The target is a BetI-type transcriptional repressor C-terminal domain-containing protein from Microbacterium: MTTAADDVLQLGIVERNLDRRELVRMFSIVSAEATDPGHEAHDWLRQRYARVIADYAGAIAADRAAGRIDPPVGDDTALAALVITGWEGVQIRWLADDSDPVAAMSLLLSSALRPRAA

The starting design is a 69-residue minibinder: PTREEPAAVIRQALEAGEDLEFILILLKRFYGLDLSESYFDDYDLDGMSDDEIVDIIINKAIELAGLPN

The site is mostly helical. Target residues L23, M26, F27, I29, V30, A41 and W44 form a hydrophobic surface, accompanied by the charged R20, E33, E40, R48 and R51. The binder meets it with helix 1, helix 2 and the loop between them.

None of these binders has been made or assayed; all structures and outcomes are computed. Each mutant is built on the best design so far and compared with it.

What does L26D+K28P do? In binder helix 2, L26 grazes target M26, and K28 forms a salt bridge with target E40.

Result: The mutant is a much poorer predicted binder and cannot be placed reliably on the target. Proline probably disrupts the helix, while aspartate brings charge to a hydrophobic surface.

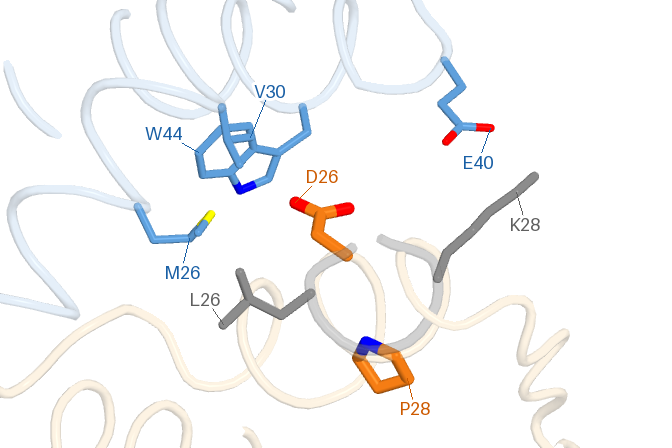
L26D+K28P is laid onto the earlier pose, with old side chains gray, new ones orange, and target M26, V30, E40 and W44 blue. Here and below, any dashes link polar atoms that lie close in one sampled model; some don't hold up in repeat predictions, and the text doesn't count them.

How does E15Q fare? Binder E15, in helix 1, pairs with target R20.

Result: Predicted affinity is about the same, so the starting design stays. Neutral glutamine only brushes R20, suggesting that this salt bridge contributes little.

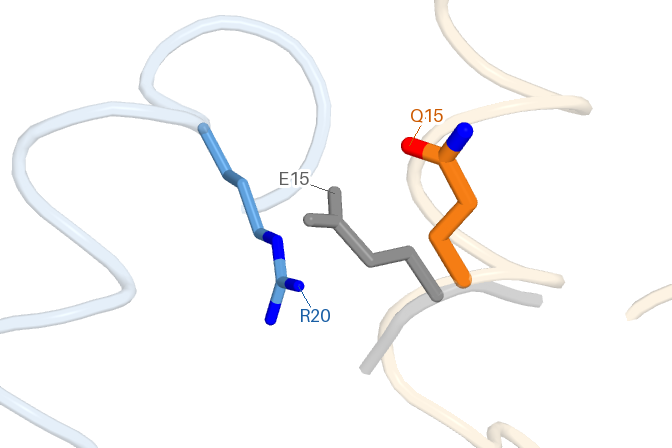
E15Q is shown beside target R20.

What about I25K? Binder I25, in helix 2, rests against target A41 and W44.

Result: The edit is expected to enhance affinity and is carried forward. Lysine keeps the A41 contact and hydrogen-bonds to the backbone of target E40, while binder D19 gains a hydrogen bond to W44. These bonds may outweigh some lost packing along helix 1.

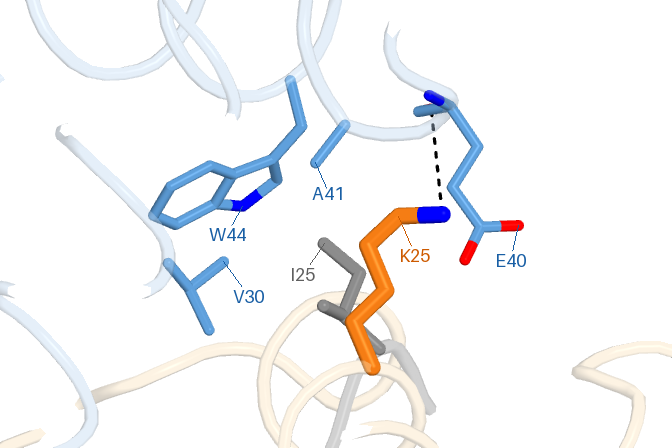
I25K is shown with target V30, E40, A41 and W44.

What follows from F30M? Binder F30, in helix 2, lies against target M26, I29 and V30.

Result: This mutant is predicted to bind far more weakly, with no dependable bound structure. Flexible methionine apparently cannot replace the broad, rigid ring, although both are hydrophobic.

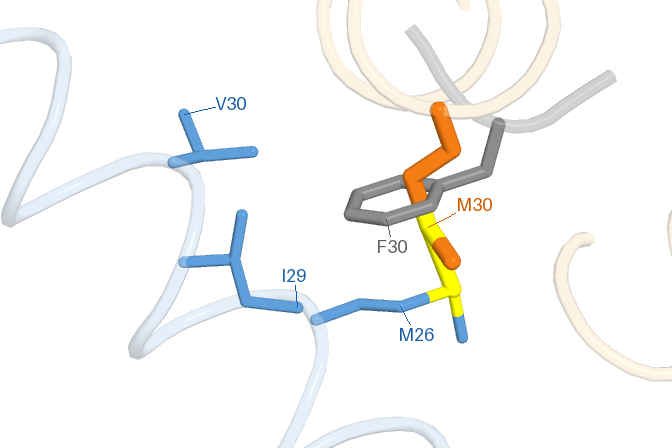
F30M appears with target M26, I29 and V30.

How does D19L+F22L compare? Binder D19, in the loop, hydrogen-bonds to target W44 and pairs with target R51. Binder F22, in helix 2, contacts target F27, V30 and W44.

Result: The pair is computed to be strongly unfavorable, and its placement is uncertain. Losing the polar links, the aromatic packing or both could be responsible.

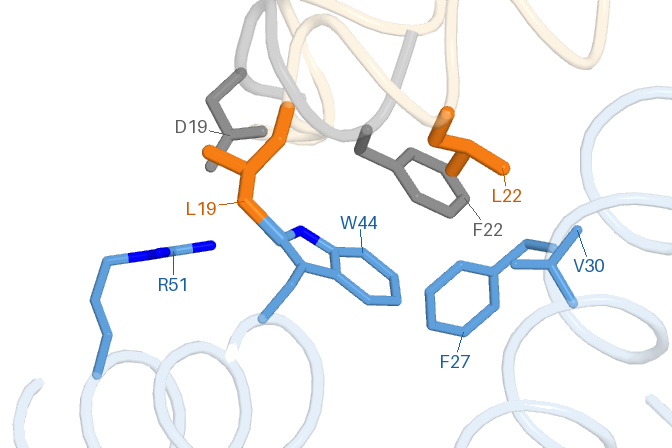
D19L+F22L appears with target F27, V30, W44 and R51.

What happens with E18R+E21M? The binder's loop residue E18 forms a salt bridge with target R48, and its helix 2 residue E21 leans on target W44.

Result: The mutant underperforms in silico. Methionine still touches W44, and arginine reaches target F27 but sits near R48, probably turning attraction into repulsion.

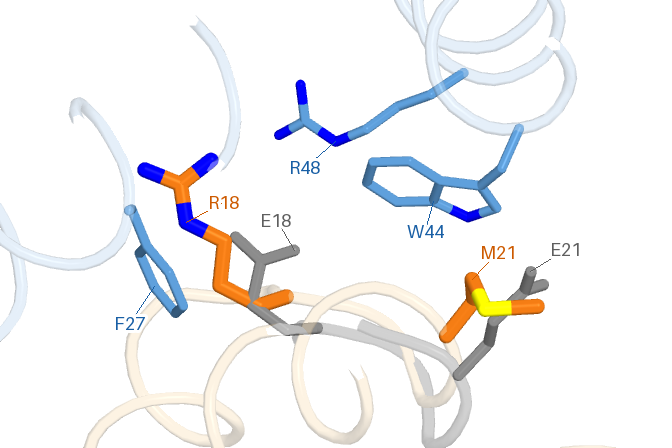
E18R+E21M is drawn with target F27, W44 and R48.

What does P6V+K25I do? Binder P6, in helix 1, has no lasting target contact, while binder K25 meets target A41 and the E40 backbone.

Result: It is predicted to bind much more tightly and becomes the best design so far. Isoleucine covers target V30, A41 and W44. Yet this design differs from the start only by P6V, which points to valine as a source of the gain. Contacts do not explain that, since valine makes no steady ones; replacing proline may stabilize helix 1.

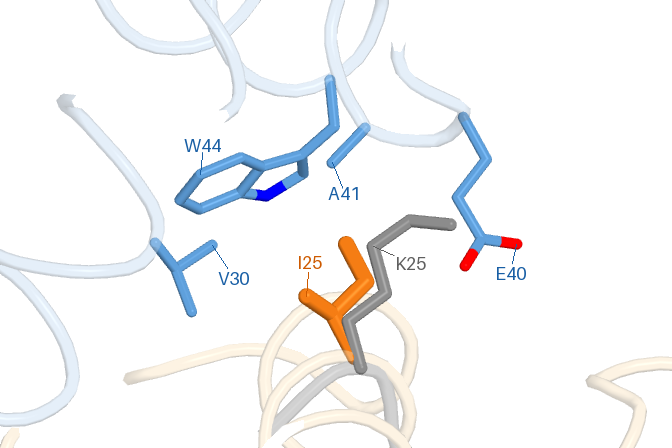
K25I is drawn with target V30, E40, A41 and W44.

What about E15D? Binder E15 now only skims target R20.

Result: Computed affinity is essentially unchanged, and the edit is not kept. Aspartate makes a salt bridge and a backbone hydrogen bond with R20, again suggesting that charge pairing here matters little.

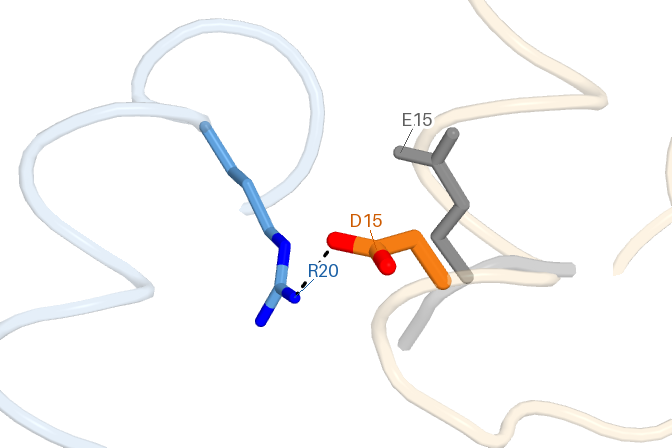
E15D is shown next to target R20.

How does E21R+F30M fare? Binder E21 touches target W44, and binder F30 spans target M26, I29 and V30.

Result: The edits are expected to reduce affinity sharply. Arginine retains W44 and hydrogen-bonds to target Q47, but methionine reaches only M26. Given its earlier effect alone, F30M is the likelier cause.

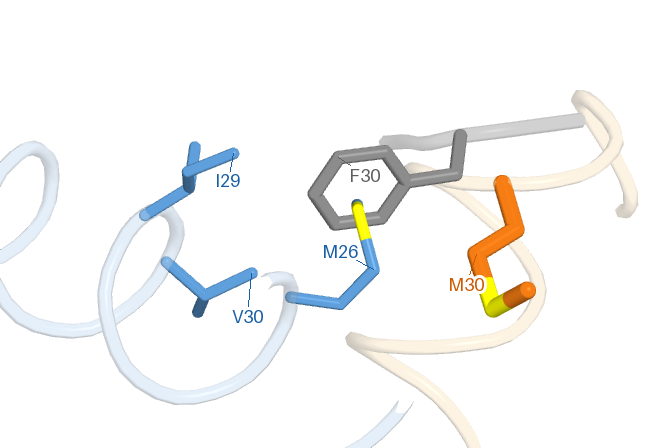
F30M is pictured with target M26, I29 and V30.

What comes of A13G+L26V? Binder A13, in helix 1, lightly touches target L23, and binder L26 rests on target M26.

Result: This is a poorer predicted binder. Both contacts persist, so they offer little explanation. Glycine may loosen helix 1 by making its backbone more flexible.

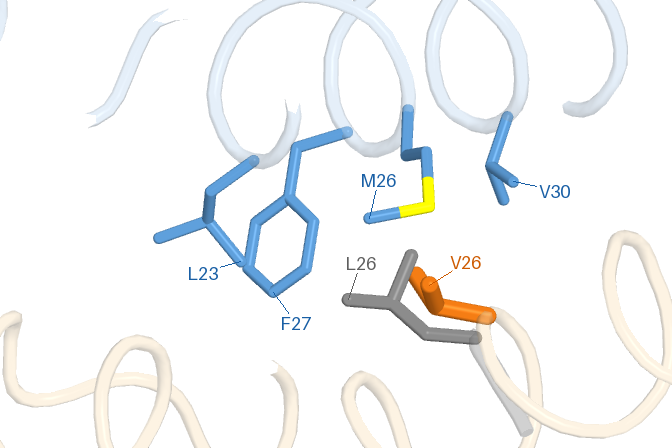
L26V is pictured with target L23, M26, F27 and V30.

What is the effect of E21K+I25S? Both binder residues contact target W44, and I25 also meets target V30 and A41.

Result: The mutant underperforms badly in silico. Both new side chains make only glancing contacts, and binder K28 stops packing against target E40. Serine is probably too small for this patch, though lysine may share the blame.

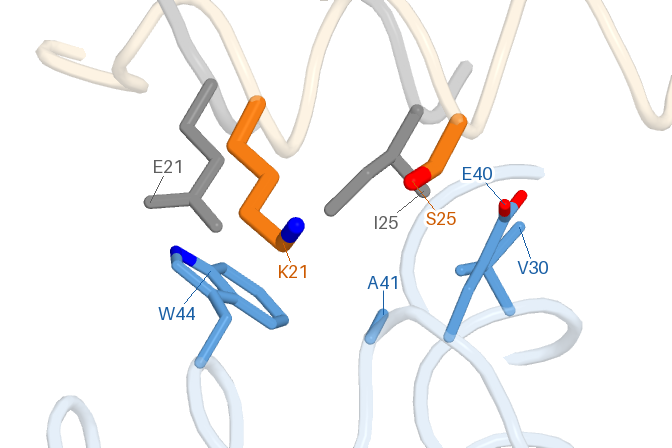
E21K+I25S is shown with target V30, E40, A41 and W44.

How does V9F+A16V compare? In binder helix 1, V9 touches target M26 and A16 touches target R20.

Result: The pair is computed to be unfavorable. Both contacts remain and phenylalanine adds target L23, but binder I25 loses target V30. Extra bulk on helix 1 may shift the seating of helix 2.

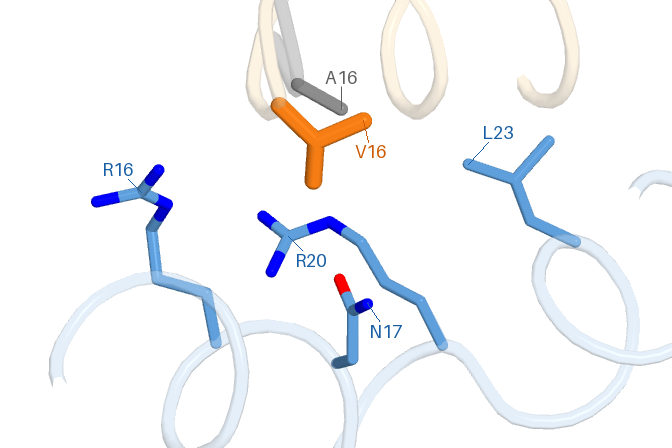
A16V appears with target R16, N17, R20 and L23.

What happens with Q12E+L26V? Binder Q12, in helix 1, grazes target D19, R20 and L23, while binder L26 contacts target M26.

Result: The mutant outperforms in silico, and both edits are carried forward. Glutamate settles against R20 and L23, valine keeps M26, and binder A13 now packs against L23. Negative charge may suit the nearby arginine, though no salt bridge appears and neither edit is tested alone.

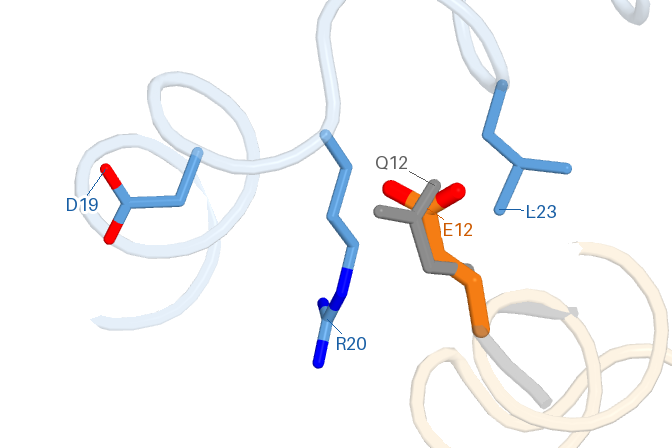
Q12E appears with target D19, R20 and L23.

What follows from D19T+F30V? Binder D19 forms a salt bridge with target R51, and binder F30 covers target M26, I29 and V30.

Result: This is a far poorer predicted binder, with no reliable position on the target. Threonine lacks the charge to pair with R51, and valine is much smaller than phenylalanine; either change could account for the loss.

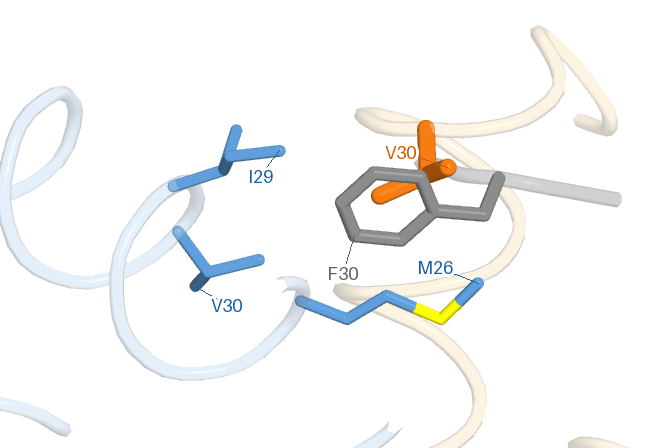
F30V is drawn with target M26, I29 and V30.

What does V26R do? Binder V26 sits against target M26.

Result: Binding is predicted to be much weaker. Arginine contacts target L23 and M26 and hydrogen-bonds to the L23 backbone, but binder A13 and F22 both lose L23. A long, charged side chain probably crowds this hydrophobic area.

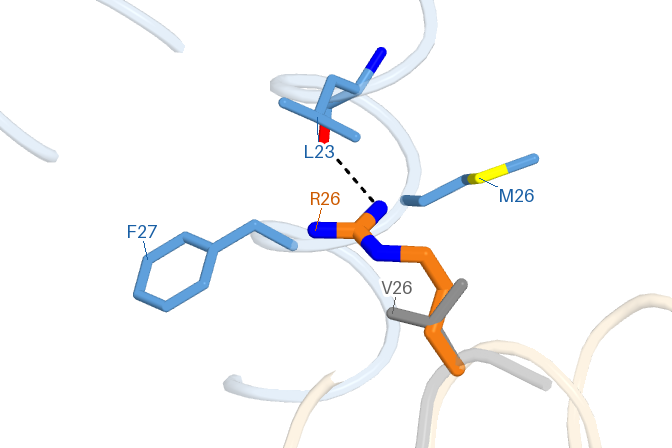
V26R is drawn with target L23, M26 and F27.

How does A16Q fare? Binder A16 rests against target R20.

Result: The edit is expected to reduce affinity. Glutamine hydrogen-bonds to target R16 and N17 and lies against target R20 and L23, but binder E12 loses its packing with both R20 and L23. As with valine here, a larger side chain may disturb more than it adds.

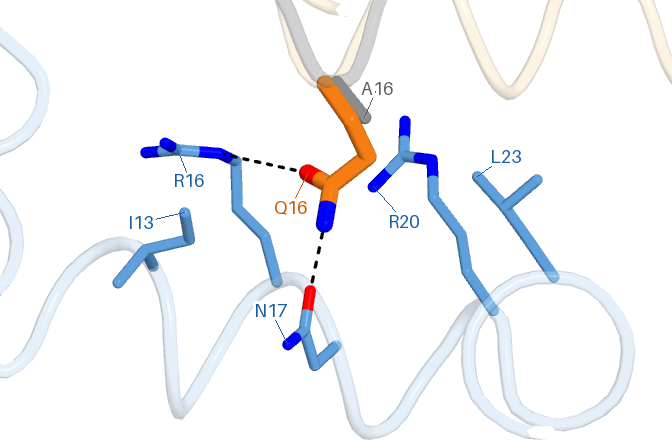
A16Q is pictured with target I13, R16, N17, R20 and L23.

What about A13G on its own? The methyl group of binder A13 contacts target L23.

Result: The edit is computed to be highly unfavorable. Glycine hardly reaches L23, and it probably weakens the helix as well. This suggests that glycine also accounts for the loss with A13G+L26V.

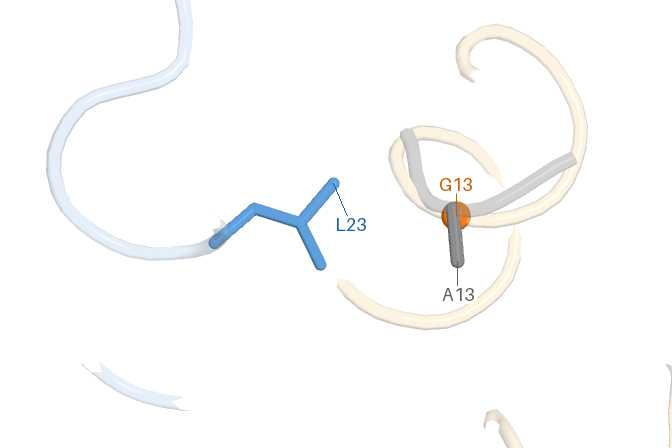
A13G is shown beside target L23.

What comes of A13E+E21D? Binder A13 meets target L23, and binder E21 meets target W44.

Result: The mutant underperforms in silico. Glutamate keeps the L23 contact, but the shorter aspartate only brushes W44. Binder E12 also loses target R20, and binder F22 trades L23 for target V30. Added bulk at position 13, lost reach at 21 or both may be the cause.

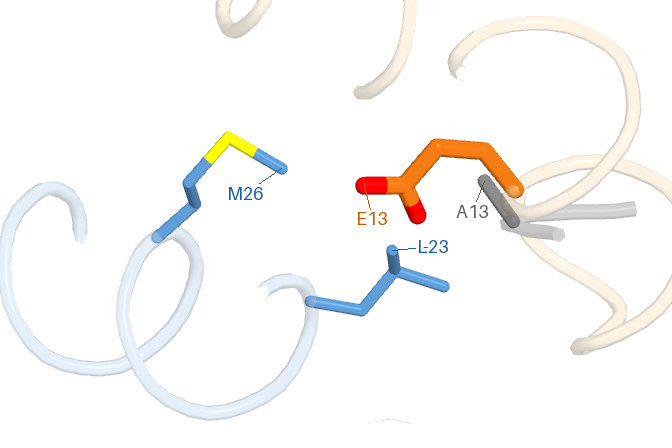
A13E appears with target L23 and M26.

What is the effect of I25M+F30I? Binder I25 contacts target V30, A41 and W44, and binder F30 contacts target M26, I29 and V30.

Result: The mutant is predicted to bind far more weakly. Methionine preserves the contacts at position 25, whereas isoleucine at 30 keeps only M26. Losing the ring is the likelier cause, in line with the other replacements of F30.

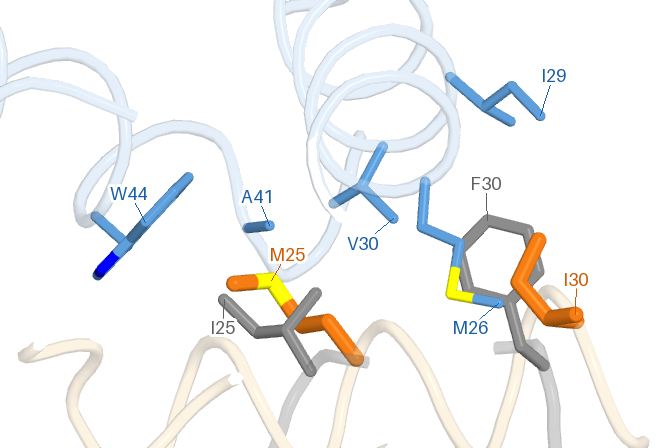
I25M+F30I is shown with target M26, I29, V30, A41 and W44.

The best design overall carries P6V+Q12E+L26V. It is predicted to bind much more tightly than the start, and its interface is modelled with confidence.

Its sequence is: PTREEVAAVIREALEAGEDLEFILIVLKRFYGLDLSESYFDDYDLDGMSDDEIVDIIINKAIELAGLPN

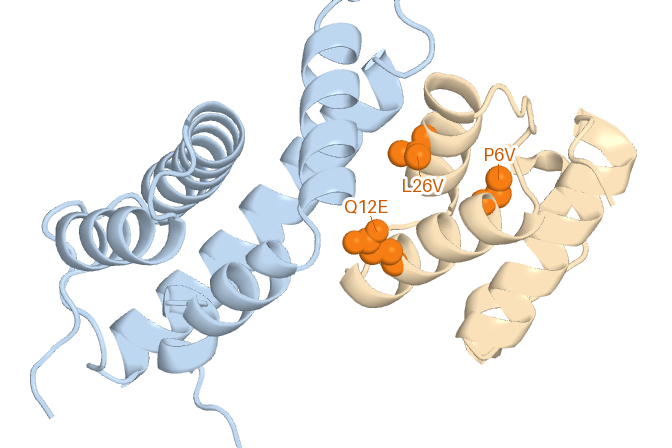
The final complex shows the target in pale blue and the binder in pale orange, with the side chains that differ from the start as orange spheres.

What does this target want from a binder? The predictions favor a hydrophobic face on binder helix 2. The clearest preference is for phenylalanine at 30, spanning target M26, I29 and V30, since every mutant lacking it fares far worse. Binder F22 covers target L23, F27 and W44, although it is never edited alone. Position 25 appears to need enough length to reach target A41, as isoleucine and lysine do, and position 26 suits valine or leucine against target M26.

On binder helix 1, the predictions favor alanine at 13 and 16, close against target L23 and R20, and valine over proline at 6, even without a steady contact. Glutamate at 12 is favored in combination with valine at 26. Around the edge, the preferred designs keep complementary charges: binder E18 and D19 near target R48 and R51, and binder K28 and R29 against target E40 and E33. A salt bridge from binder position 15 seems optional.

The predictions argue against proline or glycine in the contacting helices, charge at binder position 26, extra bulk at 16, positive charge beside target R48, and giving up the ring at binder position 30.